The target was a BFN domain-containing protein from unclassified Planctomycetota.

Target sequence: MVDVNLSRVVLYEGANRQYIYLREAEGERSFAIVIGTTEAYEIARVIRSDPPKRPLTHELLYRTIQAVGSEVIGVDIVRLERDTYYASLRVRPDGGEPVEIDARPSDAIAIALRARCPLRVARAVIDAAATD

Starting minibinder sequence: NRRAEEEAREFFREFLREFGLGEEYLEDFLEINEARARGDYGPEVRRRADRVIEEILRREGKEELLEEFAREFRRMIIVFADRRRQ

Predicted complex (target, then binder):
């Protein structure tokens, strides 16, 4: 696993596909993930500290995790297959062992930014993605 | 934030270079993108972007790049994350 940070969100007005860029925390490699418009604007809102008037789905999900006594402990991007990235949202229930929840990278990263938890990428994934 | 600003500068420096443009336009691009990233998509910011594009094309005379450059710059909004807050 390689530690990464969200570098930026690139939005194209009128397009259906938007981009998030991840960068190695301790290196120079960077790669993009194609995400949906709704998720991209949610991530942008968190970066800018510009919350909507009412909690939307990602904020509600995060609050629900916390309300049931659980902790978001990390997000891992674990697999890349045919241009599809797979993420794992790692959650520790109160008094329990961590569980891994399959998630889209866009949704998992939106949660990770709220939780301020570590974001990591499997070495095989960044090796493949960064060669482009 | 210093790190995010450095990343924005490096990004727009490379963006300009891809279209054969120098760093003399860098501050205009940074300022327009910052306004858009704050959520200002209004006519004033659009007119400023259009004027910057027109000035560049008058000075540089880049007809074949005109439509592609204008299309990319008008549509693109970049929100840079603060690495220290992650």
């Amino acid at each position: 696993m390689v530690d990464v940070n969200l570098s930026r969100v690139v939005l194209y007005e009128g397009a259906n596909r938007q981009y998030i860029y991840l960068r190695e925390a301790e290196g120079e490699r960077s790669f993009a993930i194609v995400i949906g418009t709704t998720e991209a604007y949610e991530i942008a809102r968190v970066i800018r500290s510009d919350p909507p008037k009412r909690p939307l789905t990602h904020e509600l999900l995060y609050r629900t995790i916390q309300a049931v006594g659980s902790e978001v402990i990390g997000v891992d991007i674990v697999r890349l297959e045919r241009d599809t990235y797979y993420a794992s949202l790692r959650v520790r229930p109160d008094g329990g062992e961590p569980v891994e929840i399959d998630a889209r990278p866009s949704d998992a990263i939106a949660i990770a930014l709220r939780a301020r938890c570590p974001l990591r990428v499997a070495r095989a994934v960044i090796d493949a993605a960064a060669t482009d | 934030n210093r790190r995010a600003e450095e990343e924005a500068r490096e990004f727009f420096r490379e963006f300009l270079r891809e279209f054969g443009l120098g760093e003399e336009y860098l501050e205009d691009f940074l300022e327009i993108n910052e306004a858009r990233a704050r959520g200002d998509y209004g006519p004033e910011v659009r007119r400023r972007a259009d004027r910057v594009i027109e000035e560049i094309l008058r000075r540089e005379g880049k007809e074949e790049l005109l439509e592609e450059f204008a299309r990319e710059f008008r549509r693109m909004i970049i929100v840079f994350a603060d690495r220290r807050r992650q």

All structures here were computed rather than measured, and every binding outcome is a prediction drawn from a modeled interface.

The V79F mutant's predicted affinity was higher than that of the starting design. Val79 sat in the binder's strand, hydrogen bonding backbone to backbone with the target's Val9 while its side chain rested against Ile47 and Arg48 of a target helix. Phe79 kept all of this and also reached the target's Leu11 and Ala44. The larger ring probably filled hydrophobic space between the target's strand and helix that valine had left open. This mutant became the parent sequence.

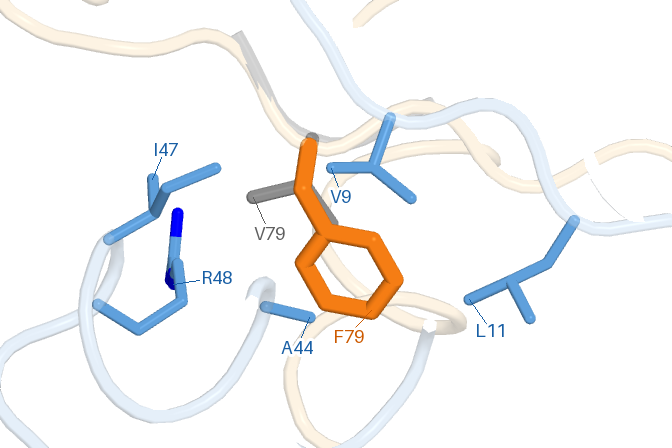
V79F beside the target's Val9, Leu11, Ala44, Ile47 and Arg48, with the old side chain in gray, the new one in orange and target residues in blue. Dashes in these pictures mark polar contacts in a single prediction; some don't hold up in repeat predictions, and the text doesn't count them.

Under F11M+I77A, the modeled interface became far weaker. Phe11, in the binder's first helix, had leaned on the target's Arg8, and Ile77 had paired its backbone with the target's Leu11. The mutant could not be placed reliably on the target. Alanine can make the same backbone bonds but favors strands less than isoleucine, and methionine lacks a flat ring, so either edit could have been responsible.

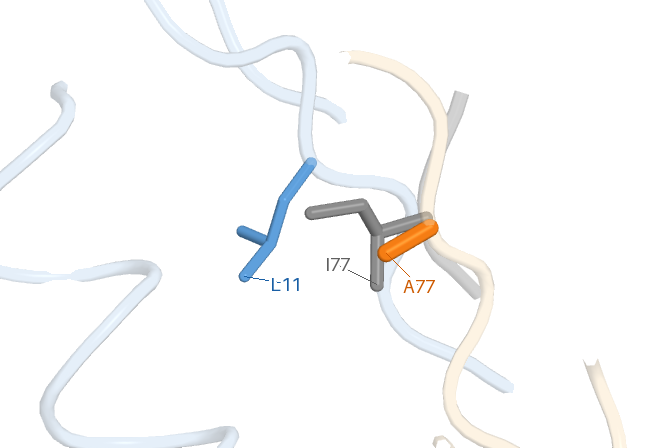
I77A next to the target's Leu11.

Swapping in R38K+R46N gave a weaker predicted binder. Lys38, in the second helix, only grazed the target's Arg48, as Arg38 had. In the third helix, Asn46 brushed the target's Glu13, where Arg46 had made no lasting contact. The binder's Glu72 also stopped resting on the target's Tyr12. Removing a positive charge near Glu13 may have mattered, but these faint contacts explained little.

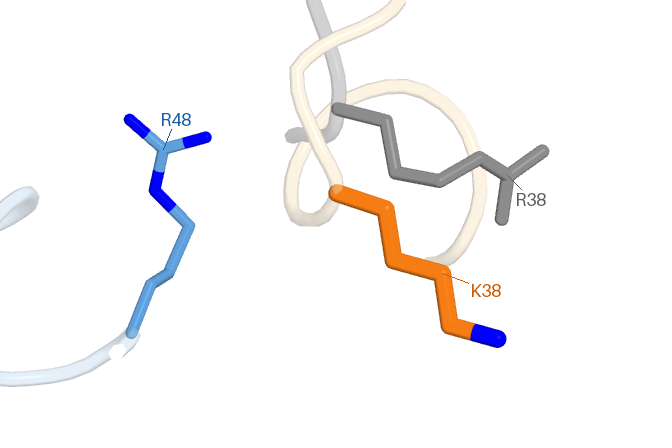
R38K near the target's Arg48.

E72A+M76A, when placed in the parent sequence, shifted predicted binding sharply for the worse. Glu72, in the fourth helix, had lain against the target's Tyr12 and hydrogen bonded to it, while Met76, in the strand, had covered Tyr12 and Val10. With both shortened, no dependable model of the complex emerged. Two alanines probably left this patch uncovered, though their separate costs were unknown.

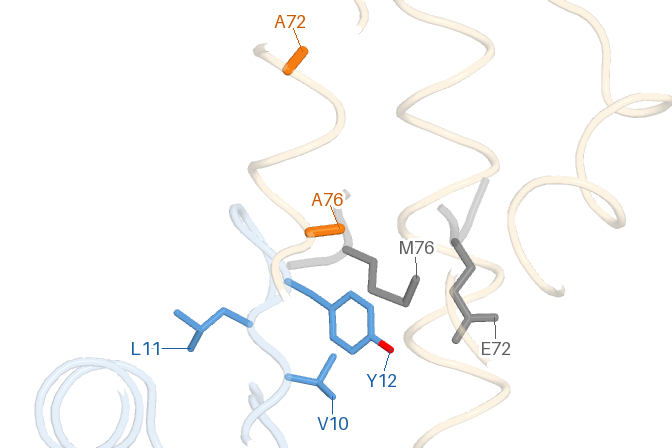
M76A and E72A with the target's Val10, Leu11 and Tyr12.

The R36K mutant's computed affinity was about the same as the parent sequence's. This second-helix position made no sustained contact with the target as either residue, and the positive charge was preserved. The binder's Glu72 again slipped off the target's Tyr12, this time without evident cost. The edit was not kept.

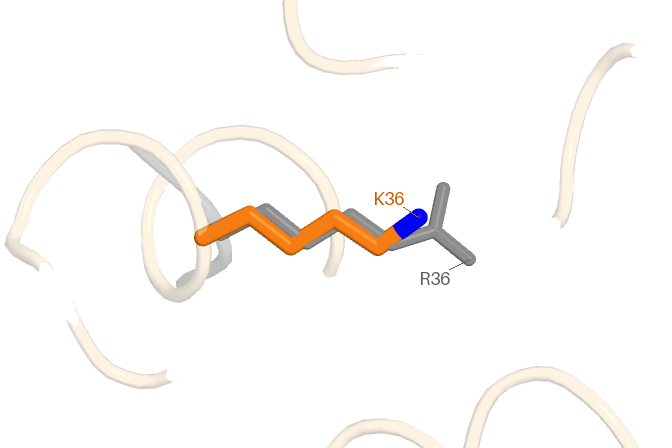
R36K, with no target residue close enough to draw.

With A4M+I78V+R83P, the interface was predicted to grow stronger. Position 4, in the first helix, stayed clear of the target, and Val78 met the target's Arg8 and Val10 just as Ile78 had. In the binder's tail, Arg83 had stood close to the target's Arg23, whereas Pro83 lightly touched Asn5. The binder's Glu7 also gained a hydrogen bond to the target's Ser7. Relief of repulsion between the arginines was a plausible reason, but no edit was tested alone. All three entered the parent sequence.

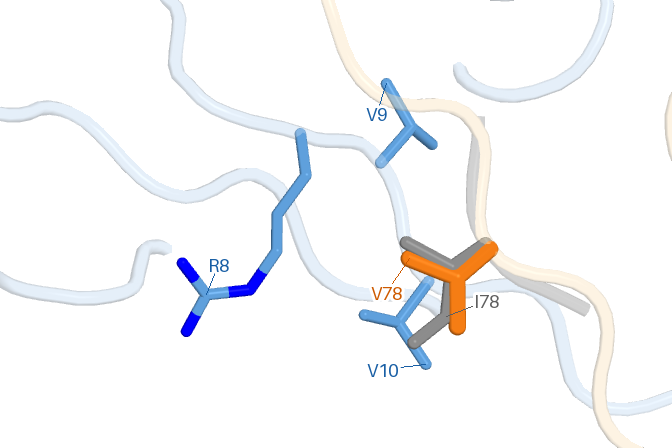
I78V alongside the target's Arg8, Val9 and Val10.

E6R left the binder with much the same expected affinity as the parent sequence. Although it reversed a charge in the first helix, neither Glu6 nor Arg6 engaged the target, which probably explained the tolerance. Glu6 stayed.

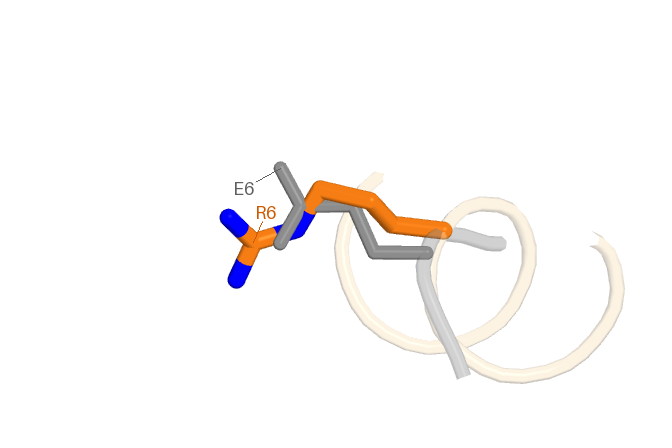
E6R, with no target residue within drawing range.

R75E+Q86S moved predicted binding in a strongly unfavorable direction. The binder's Arg75 had shared a backbone hydrogen bond with the target's Glu13, made a further bond to that residue's backbone and nestled against it. Glu75 kept only the first of these and put one acid beside another. At the binder's end, Gln86 had fitted against the target's Asn5, Leu6 and Leu113 and bonded to the Leu6 backbone. The shorter Ser86 merely skimmed Asn5 and Leu113. Both ends of the paired strand thus lost support, and either loss could have dominated.

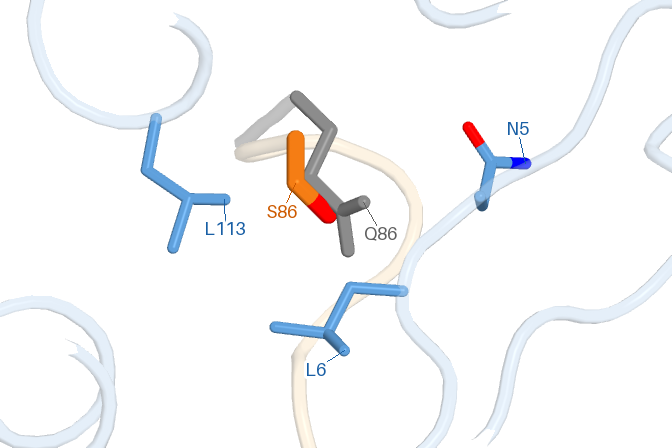
Q86S near the target's Asn5, Leu6 and Leu113.

The modeled affinity of F80E+A81M+Q86L fell far below that of the parent sequence. In the binder's strand, Phe80 had lain on the target's Arg8, and Ala81 had tucked against Leu6 and Ile47 while pairing with the Ser7 backbone. Gln86 had bonded to the target's Leu6. The mutant had no trustworthy bound arrangement, so the explanations were tentative: glutamate removed an aromatic surface, methionine may have overfilled a small space, and a leucine side chain cannot hydrogen bond.

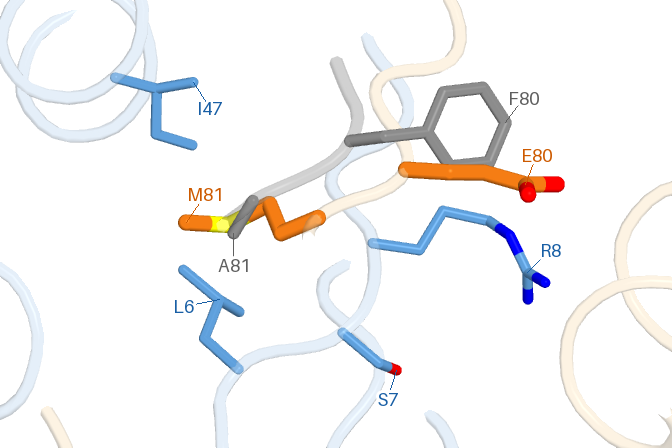
A81M and F80E with the target's Leu6, Ser7, Arg8 and Ile47.

Under F11Y, the computed interface weakened. The binder's Phe11 had touched both Arg8 and Val10 of the target, but Tyr11 retained only Arg8, and the bond from the binder's Glu7 to the target's Ser7 disappeared. Tyrosine adds just a hydroxyl, so that polar group probably fitted poorly here and nudged the first helix.

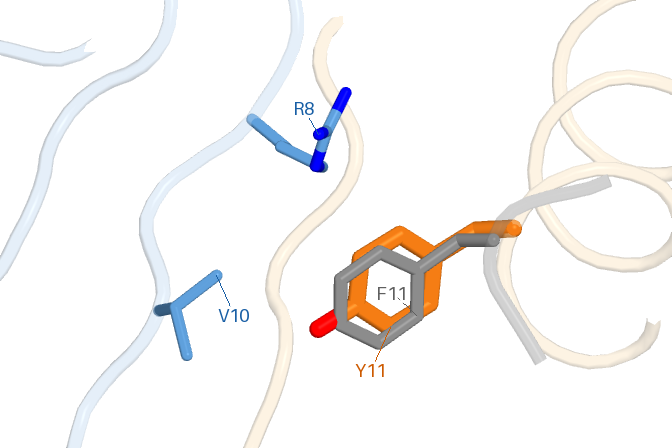
F11Y beside the target's Arg8 and Val10.

Swapping in F15Y+R36K produced a stronger predicted binder. Neither position, in the first and second helices respectively, held a contact with the target before or after, and the binder's Glu72 lost its hydrogen bond to the target's Tyr12. The contacts therefore did not explain the gain. R36K alone had been neutral in an earlier parent sequence, which hinted at an indirect effect of Tyr15 or of the pair. Both edits were carried forward.

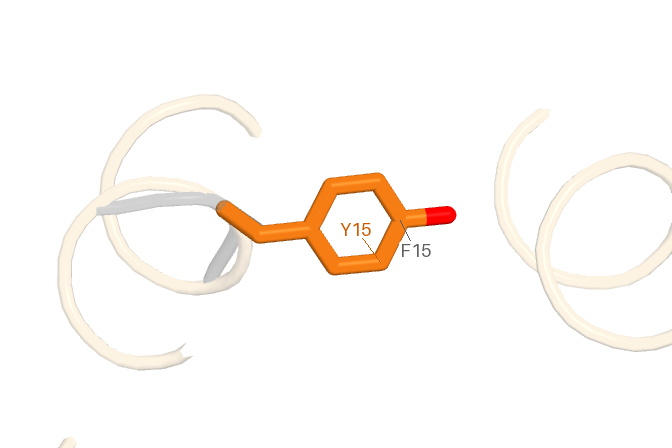
F15Y, with no target residue near enough to show.

L26A, placed in the new parent sequence, left predicted binding about where it was. Position 26, in the second helix, lay outside the interface as both leucine and alanine. The contact between the binder's Glu72 and the target's Tyr12 lapsed, again with no clear penalty. Leu26 was retained.

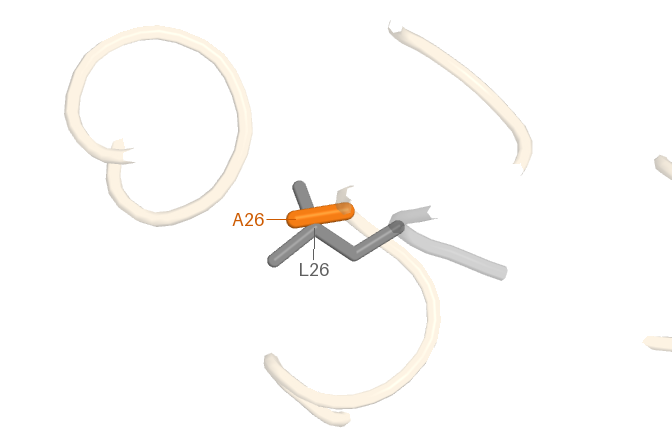
L26A, with no target residue close enough to appear.

For E6R+R85N, expected affinity roughly matched that of the parent sequence. Position 6 remained away from the target. In the binder's tail, Arg85 had only brushed the target's Ile47, Ser49 and Arg116, and Asn85 brushed Arg116 alone. Removing a positive charge near an arginine can help, but this contact was probably too glancing to matter. Neither edit was adopted.

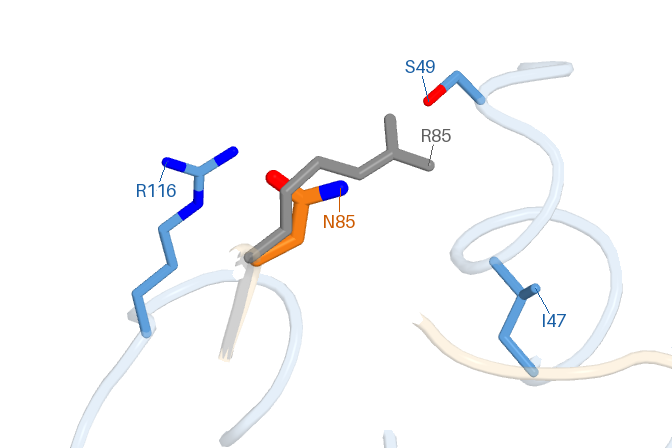
R85N near the target's Ile47, Ser49 and Arg116.

Under V45L, the modeled interface became neither stronger nor weaker. One hydrophobic residue replaced another in the binder's third helix, and neither stayed in touch with the target. The parent sequence was unchanged.

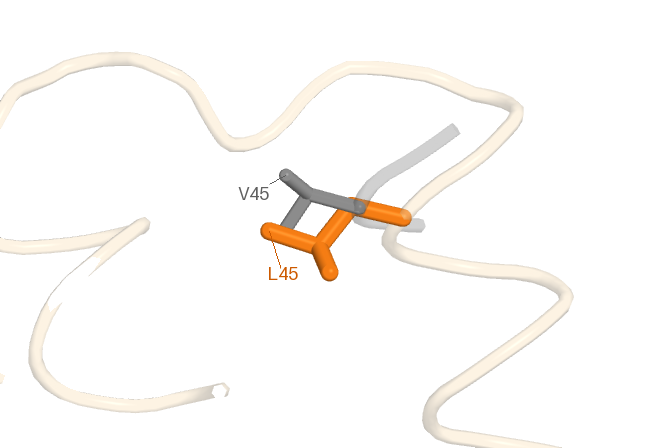
V45L, with no target residue in range to be drawn.

With E7Q+M76W swapped in, the binder was predicted to bind far more weakly. The binder's Glu7 had formed a hydrogen bond with the target's Ser7 and a salt bridge with Arg23, whereas neutral Gln7 only grazed Ser7. Trp76 still covered the target's Val10 and Tyr12, but the binder's Glu72 left Tyr12, and its Ala81 newly pressed against Ser7. The lost charge pair was the most visible damage, although the bulky tryptophan could also have distorted the fit.

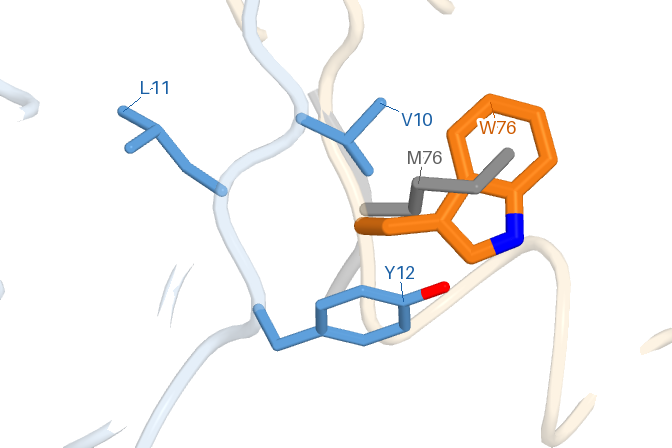
M76W against the target's Val10, Leu11 and Tyr12.

G42S+V45L+R85N did not appreciably shift predicted binding. The binder's loop position 42 and helix position 45 stayed off the target, Asn85 again kept only a faint touch on the target's Arg116, and the binder's Glu72 drifted from Tyr12. This agreed with the earlier neutral results for mutants carrying V45L or R85N, and the edits were dropped.

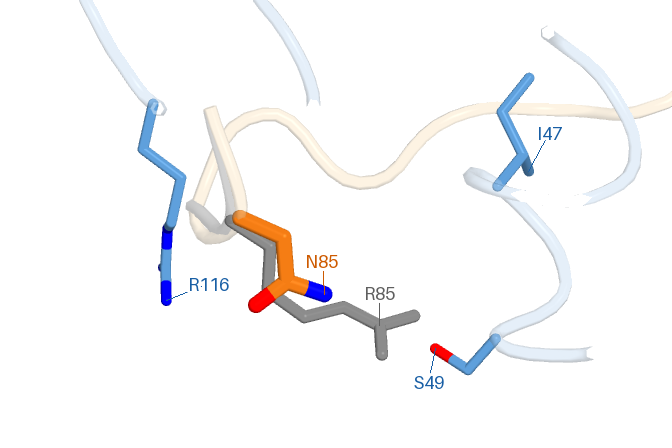
R85N with the target's Ile47, Ser49 and Arg116.

The G39F+V78I mutant's computed affinity was about equal to the parent sequence's. Gly39, in a binder loop, had scarcely reached the target's Arg48, whereas Phe39 spread across Tyr41, Ala44, Arg45, Arg48 and Asp50. Ile78 met the target's Arg8 and Val10 as valine had. New salt bridges joined the binder's Glu34 to the target's Arg48 and the binder's Arg46 to Glu13. Why these extra contacts brought no gain was unclear, though replacing a flexible glycine may have strained the loop. The parent sequence stood.

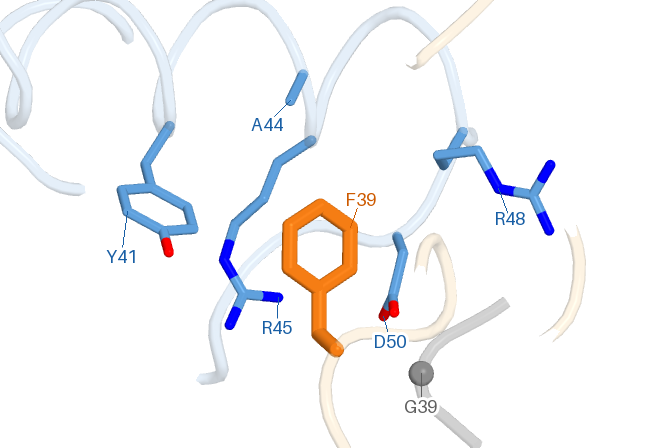
G39F beside the target's Tyr41, Ala44, Arg45, Arg48 and Asp50.

The best design overall was A4M+F15Y+R36K+I78V+V79F+R83P, which had a confidently modeled interface and was predicted to bind far better than the start.

Final sequence: NRRMEEEAREFFREYLREFGLGEEYLEDFLEINEAKARGDYGPEVRRRADRVIEEILRREGKEELLEEFAREFRRMIVFFADPRRQ

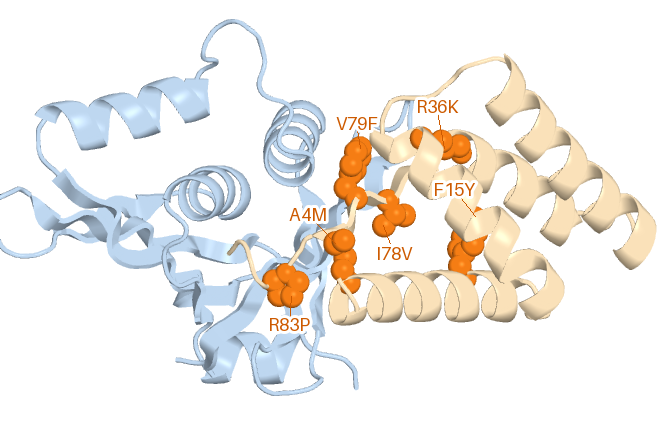
The whole final complex, with the target in pale blue, the binder in pale orange and side chains that differ from the start as orange spheres.

The predictions favored a binder that laid a strand along the target's own, with binder positions 75, 77, 79 and 81 bonding through their backbones to the target's Glu13, Leu11, Val9 and Ser7. The clearest side-chain preference was for phenylalanine over valine at 79, among the target's Leu11, Ala44, Ile47 and Arg48. Either valine or isoleucine appeared to suit 78, and phenylalanine beat tyrosine at 11, beside the target's Arg8.

Other preferences rested on combined edits and were less certain. They favored keeping the binder's Met76 over the target's Val10 and Tyr12, Ile77 in the strand, aromatic Phe80 on Arg8 and small Ala81 against Leu6 and Ile47. At the edges, they favored acidic Glu7 facing the target's Ser7 and Arg23, Arg75 at Glu13, uncharged Pro83 in the tail, and Gln86, long and polar enough to bond to the Leu6 backbone.

The changes to avoid, on these predictions, were trimming the binder's residues around the target's Tyr12, crowding the strand at 76 or 81, removing hydrogen-bonding side chains at its flanks, and placing like charges near the target's Glu13 or Arg23. Edits away from the interface usually made little predicted difference, and added contacts alone did not ensure a better design.